User: The target is a DUF1488 domain-containing protein from Janthinobacterium: MPYEILRDSIALEQAGDAIRFHLSVFGVEKTCRITVTALRSLDQGQGGDLLVIFDTHRLRIGQRAFSYLSRDLLVSGVVLRALDF

The starting antibody Fv, numbered sequentially along each chain, is: VH: EVQLQESGPSLVKPSQTLSLTCSVTGDSSGILIWSWIRKFPGNKLEYMGYILLSGDTYYHPSLKSRISITRDTSKNQYYLQLNSVTTEDTATYYCASVDTFVWGAGTTVTVSS VL: DIVLTQSPATLSVTPGDSVSLSCRASQSVDEVLHWYQQKSHESPRLLIKYATERASGIPSRFSGSGSGTDFTLSINSVETEDFGMYFCQQQMSEPFTFGGGTKLEIK

How does it sit?

Reply: All structures and outcomes here are computed, not measured. Heavy-chain I33, Y50 and L52 gather around target F26, while L32 and I33 touch target L73. Light-chain D30, E31 and E53 form salt bridges with target arginines among R60, R64 and R71, and V32, Y50 and M92 lie along that helix. Light-chain S93, E94 and F96 meet the target's N-terminus.

User: Light-chain E94 hydrogen-bonds to the target's M1 backbone and touches M1 and P2. What does E94D do?

Reply: It is predicted to improve binding and becomes the baseline. Aspartate gives up P2 but keeps both interactions with M1, so a shorter acid may hold that hydrogen bond with less flexibility.

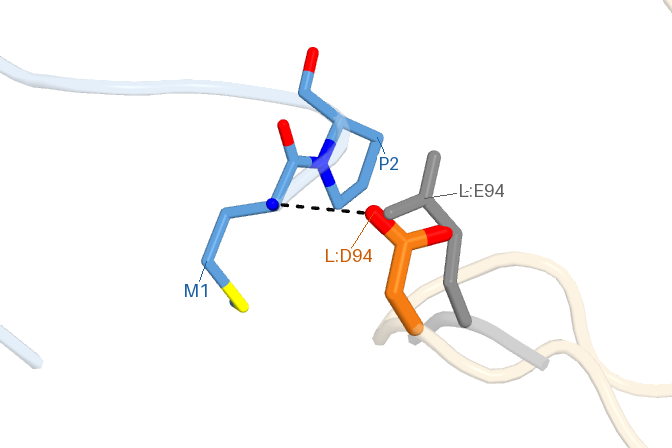
Light-chain E94D beside target M1 and P2, with the old side chain gray, the new one orange and the target blue. Dashes in these pictures mark polar contacts in a single prediction; only those that persist from model to model count as bonds in the text.

User: What about heavy-chain Y50H with light-chain S93K? The tyrosine rests against target F26, and the serine grazes M1 and P2.

Reply: Predicted affinity falls sharply. The model cannot place this variant reliably, so there are no contacts to interpret, and neither mutation can be singled out.

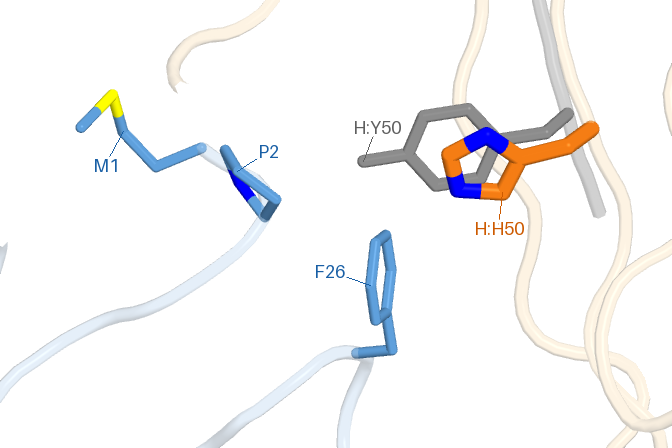
Heavy-chain Y50H with target M1, P2 and F26.

User: Heavy-chain S28 and L53 make no lasting contact with the target. How does S28P/L53K fare?

Reply: It comes out ahead in the prediction, and both mutations join the baseline. Neither new residue engages the target, so contacts don't explain the gain. Proline might stiffen CDR-H1.

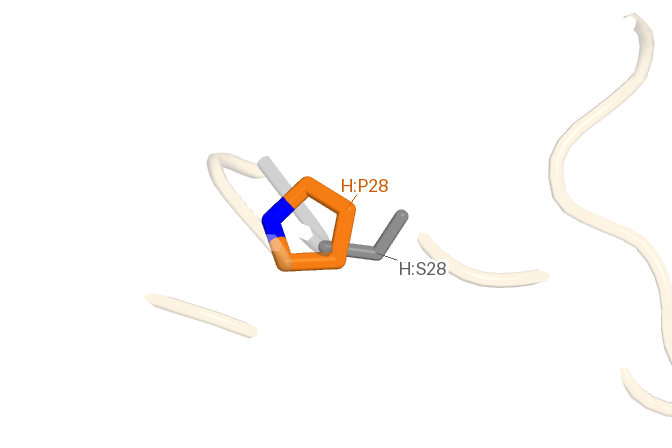
Heavy-chain S28P, with no target residue near enough to draw.

User: And light-chain Y50R/D94L? Y50 hydrogen-bonds to the target's S70 backbone and lies against S70 and R71; D94 holds the M1 backbone.

Reply: The pair is predicted to impair binding severely. R50 hydrogen-bonds to target S70 and the S67 backbone but brings positive charge close to R71. L94 touches M1 and P2 without a hydrogen bond, and heavy-chain D99 loses target L73. Repulsion and the missing M1 bond could both contribute.

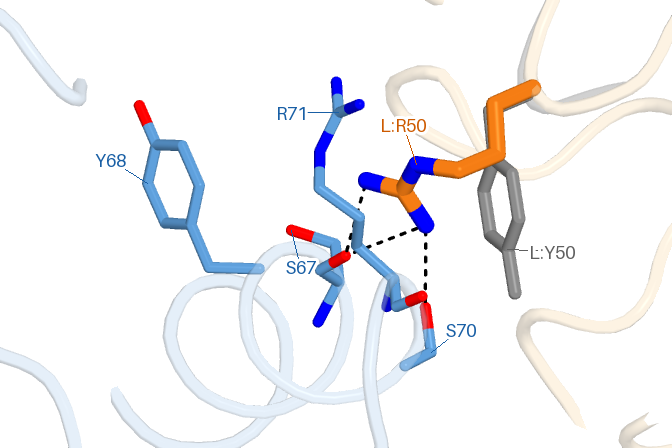
Light-chain Y50R with target S67, Y68, S70 and R71.

User: Heavy-chain I33 leans on target F26. What happens with I33V?

Reply: Predicted affinity falls. Valine still reaches F26, and heavy-chain V98 now touches it too, but the smaller side chain probably fills the space less well.

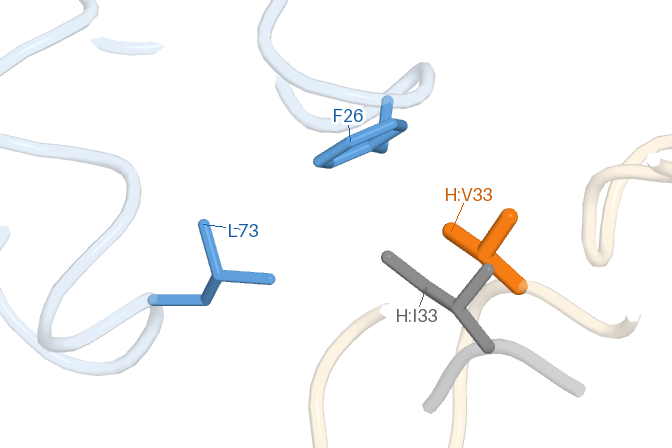
Heavy-chain I33V with target F26 and L73.

User: Light-chain V32 sits against target S67. What about V32H?

Reply: It comes out far behind in the prediction. Histidine touches target F66 and hydrogen-bonds to S67, and light-chain E31 gains a salt bridge to R71. However, light-chain S28 and D30 lose their hydrogen bonds to target Q63, and D30 loses its bridge to R60. The larger ring seems to displace CDR-L1.

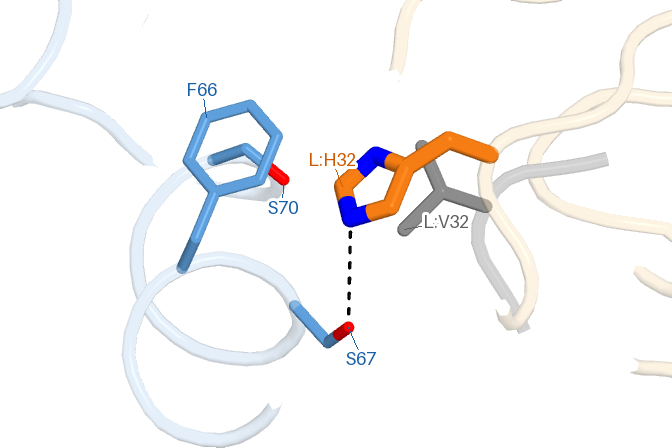
Light-chain V32H with target F66, S67 and S70.

User: Take heavy-chain L32R with light-chain S28N/E31I. L32 touches target L73, the S28 backbone hydrogen-bonds to Q63, and E31 pairs with R64.

Reply: Together they are predicted to boost binding, and all three enter the baseline. R32 keeps L73, N28 hydrogen-bonds to Q63, and I31 trades the salt bridge for contact with S67. Light-chain V32 gains target F66, M92 gains Y3, and Y50 adds a hydrogen bond to S70, though D30 loses its bond to Q63 and M92 leaves S67. A snugger fit along the helix may be responsible, but no single mutation can take the credit.

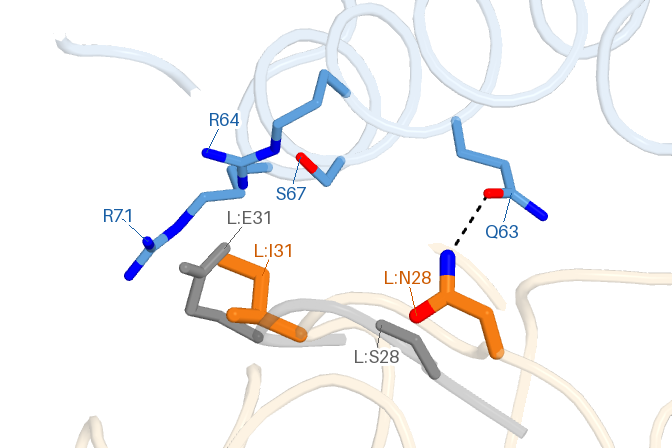
Light-chain E31I and S28N with target Q63, R64, S67 and R71.

User: Heavy-chain R32 touches target L73, and light-chain M92 nestles against Y3, Q63 and F66. What do heavy-chain R32P and light-chain M92E do together?

Reply: Predicted affinity drops steeply. P32 has no stable target contact, while E92 hydrogen-bonds to Y3 and Q63 but leaves F66. The binder shifts, and light-chain N28 loses its bond to Q63 and Y50 its packing against S70. The new hydrogen bonds apparently cannot replace the nonpolar contacts.

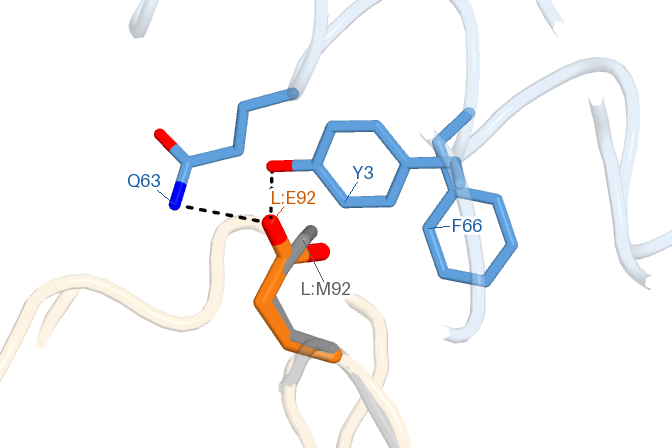
Light-chain M92E with target Y3, Q63 and F66.

User: How about heavy-chain L52V/V98F with light-chain D94I? L52 and V98 both touch target F26, and D94 bonds to the M1 backbone.

Reply: This variant is predicted to diminish binding greatly. V52 and F98 still meet F26, and I94 touches M1 and P2 without the hydrogen bond. Light-chain D30 gains packing against target R64, but I31 loses S67 and V32 loses F66. The missing bond or an altered fit around F26 could be at fault.

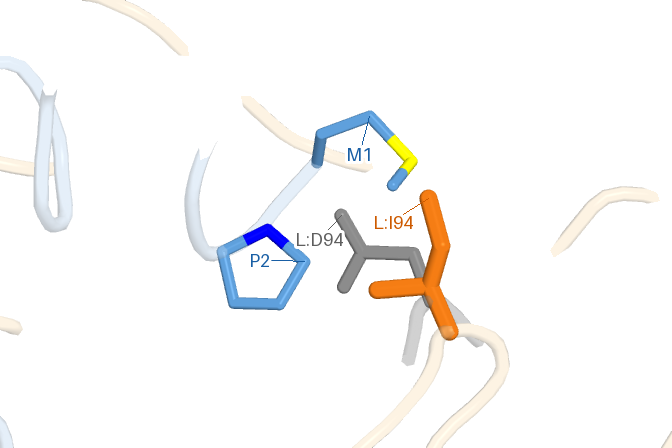
Light-chain D94I with target M1 and P2.

User: Heavy-chain Y58 has no consistent target contact. Does Y58N matter?

Reply: Predicted affinity is essentially unchanged, so the baseline stays. Asparagine doesn't engage the target either, though light-chain S93 picks up contact with M1.

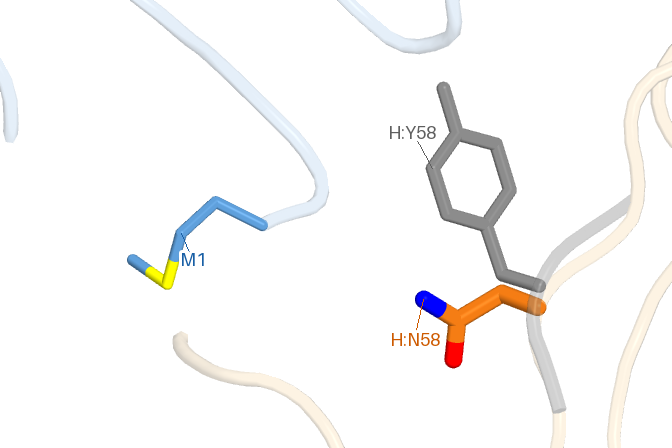
Heavy-chain Y58N with target M1.

User: What of light-chain N28G/Y50R? N28 hydrogen-bonds to target Q63; Y50 bonds to S70 and lies against S70 and R71.

Reply: It comes out behind in the prediction. G28 bonds to Q63 through its backbone, while R50 loses S70 and again sits close to R71. Light-chain D30 moves its packing from target S67 to Q63, and D94 loses its packing against M1. Charge repulsion fits both Y50R variants, though neither isolates it.

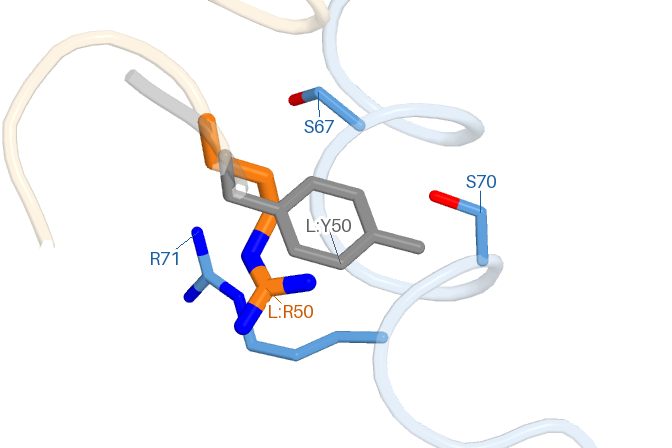
Light-chain Y50R with target S67, S70 and R71.

User: Back at heavy-chain I33, which touches target F26, what does I33Y do?

Reply: It is predicted to impair binding heavily. Tyrosine still meets F26, but light-chain Y50 loses a hydrogen bond to target S70. With valine also behind, the space seems suited to isoleucine's size.

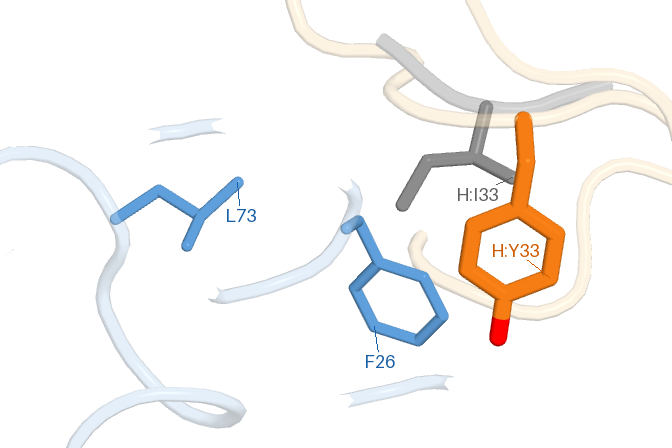
Heavy-chain I33Y with target F26 and L73.

User: And light-chain Y50W, replacing the tyrosine that bonds to target S70 and lies against R71?

Reply: It comes out level in the prediction and isn't kept. Tryptophan covers S70 and R71 without hydrogen bonds, and heavy-chain R32 loses target L73. An aromatic face may matter more here than the hydroxyl.

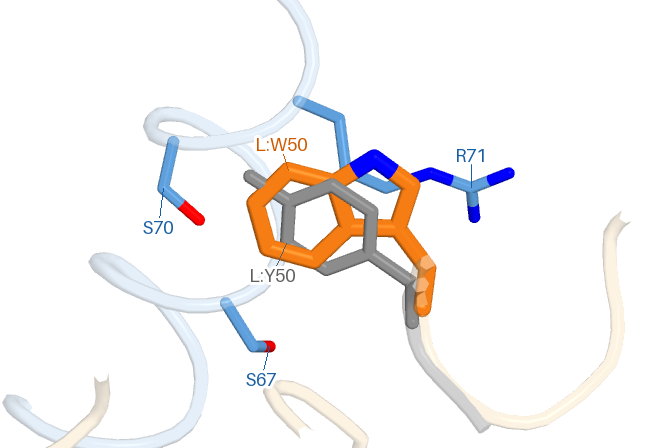
Light-chain Y50W with target S67, S70 and R71.

User: What about Y58F at heavy-chain Y58, which doesn't engage the target?

Reply: Predicted binding holds steady, and the baseline remains. Phenylalanine makes no lasting contact either, which suggests a tolerant position outside the interface.

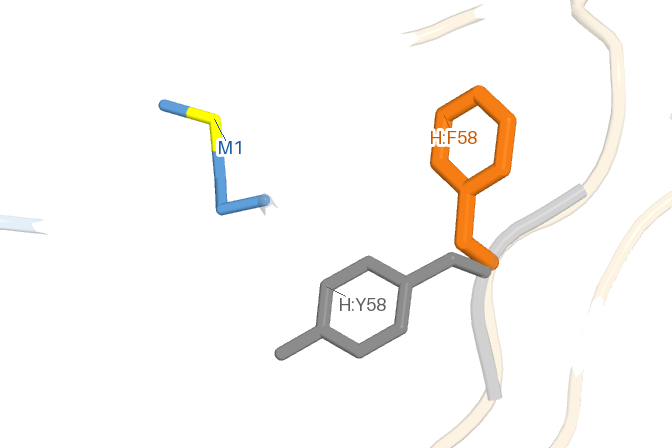
Heavy-chain Y58F with target M1.

User: Heavy-chain Y50 rests against target F26. What does Y50H do alone?

Reply: It is predicted to diminish binding. Histidine only brushes F26, probably because its ring is smaller and more polar. This may explain part of the earlier loss with light-chain S93K, although that baseline was different.

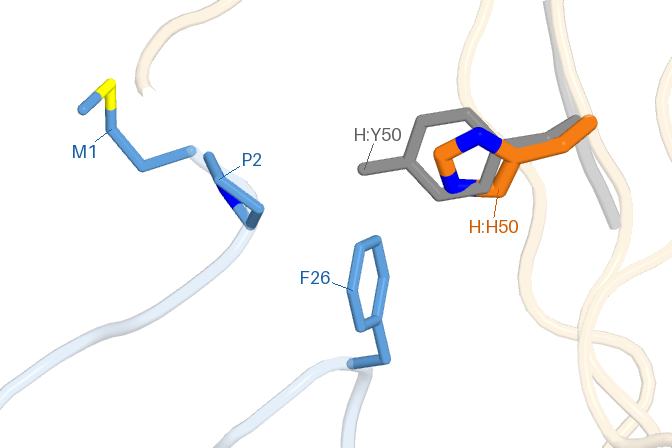
Heavy-chain Y50H with target M1, P2 and F26.

User: And heavy-chain L52N with light-chain Y50F? L52 touches target F26, while Y50 bonds to S70 and lies against R71.

Reply: Predicted affinity stays about the same, so neither is kept. N52 swaps packing for a hydrogen bond to the F26 backbone. F50 covers S70 and R71 without hydrogen bonds, as tryptophan does. Both mutations look tolerable, though their effects could offset each other.

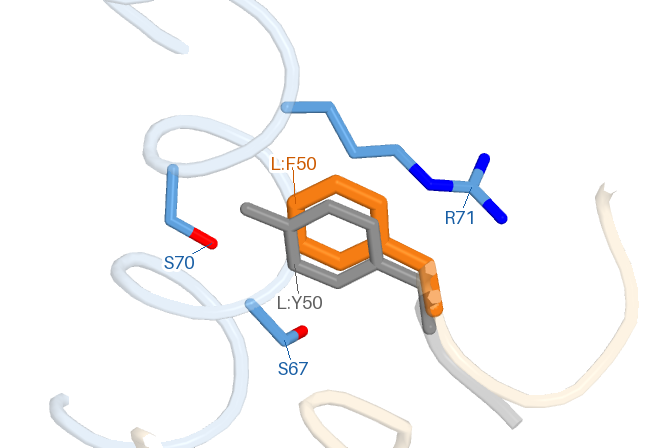
Light-chain Y50F with target S67, S70 and R71.

User: Which design is best overall?

Reply: The one carrying heavy-chain S28P/L32R/L53K and light-chain S28N/E31I/E94D. It comes out far ahead of the start in the prediction, with a confidently modelled interface: VH: EVQLQESGPSLVKPSQTLSLTCSVTGDPSGIRIWSWIRKFPGNKLEYMGYILKSGDTYYHPSLKSRISITRDTSKNQYYLQLNSVTTEDTATYYCASVDTFVWGAGTTVTVSS VL: DIVLTQSPATLSVTPGDSVSLSCRASQNVDIVLHWYQQKSHESPRLLIKYATERASGIPSRFSGSGSGTDFTLSINSVETEDFGMYFCQQQMSDPFTFGGGTKLEIK

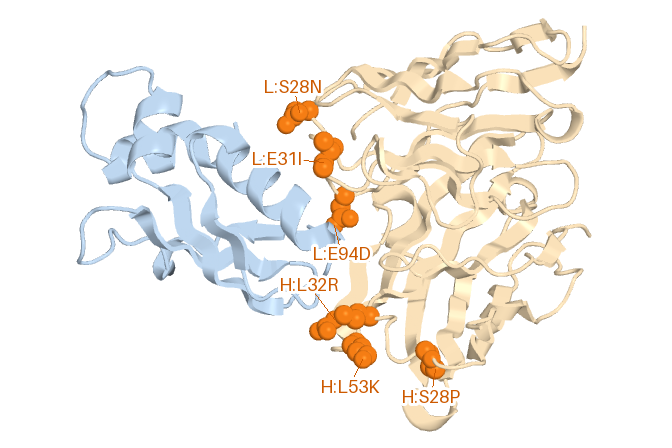
The whole final complex, with the target pale blue, the binder pale orange and side chains that differ from the start as orange spheres.

User: What does this target want from a binder?

Reply: The predictions favor a fitted, nonpolar cradle for target F26, made of heavy-chain I33, Y50, L52 and V98 with light-chain F96. Heavy-chain 33 does best as isoleucine and 50 as tyrosine, while 52 may accept asparagine. Heavy-chain R32 and D99 cover target L73.

Along the target helix, they favor compact light-chain V32 at F66 and S67, nonpolar M92 at Y3 and F66, and an aromatic at light-chain 50 against S70 and R71. Light-chain N28 bonds to target Q63, I31 meets S67, and the acids D30 and E53 pair with R64 and R71. At the target's N-terminus, light-chain 94 does best as aspartate, bonded to the M1 backbone.

The predictions argue against resizing heavy-chain 33 or putting histidine at heavy-chain 50 or light-chain 32. On evidence from combined mutations only, they also disfavor positive charge beside target R71, proline at heavy-chain 32, an acid at light-chain 92 and a nonpolar side chain at light-chain 94.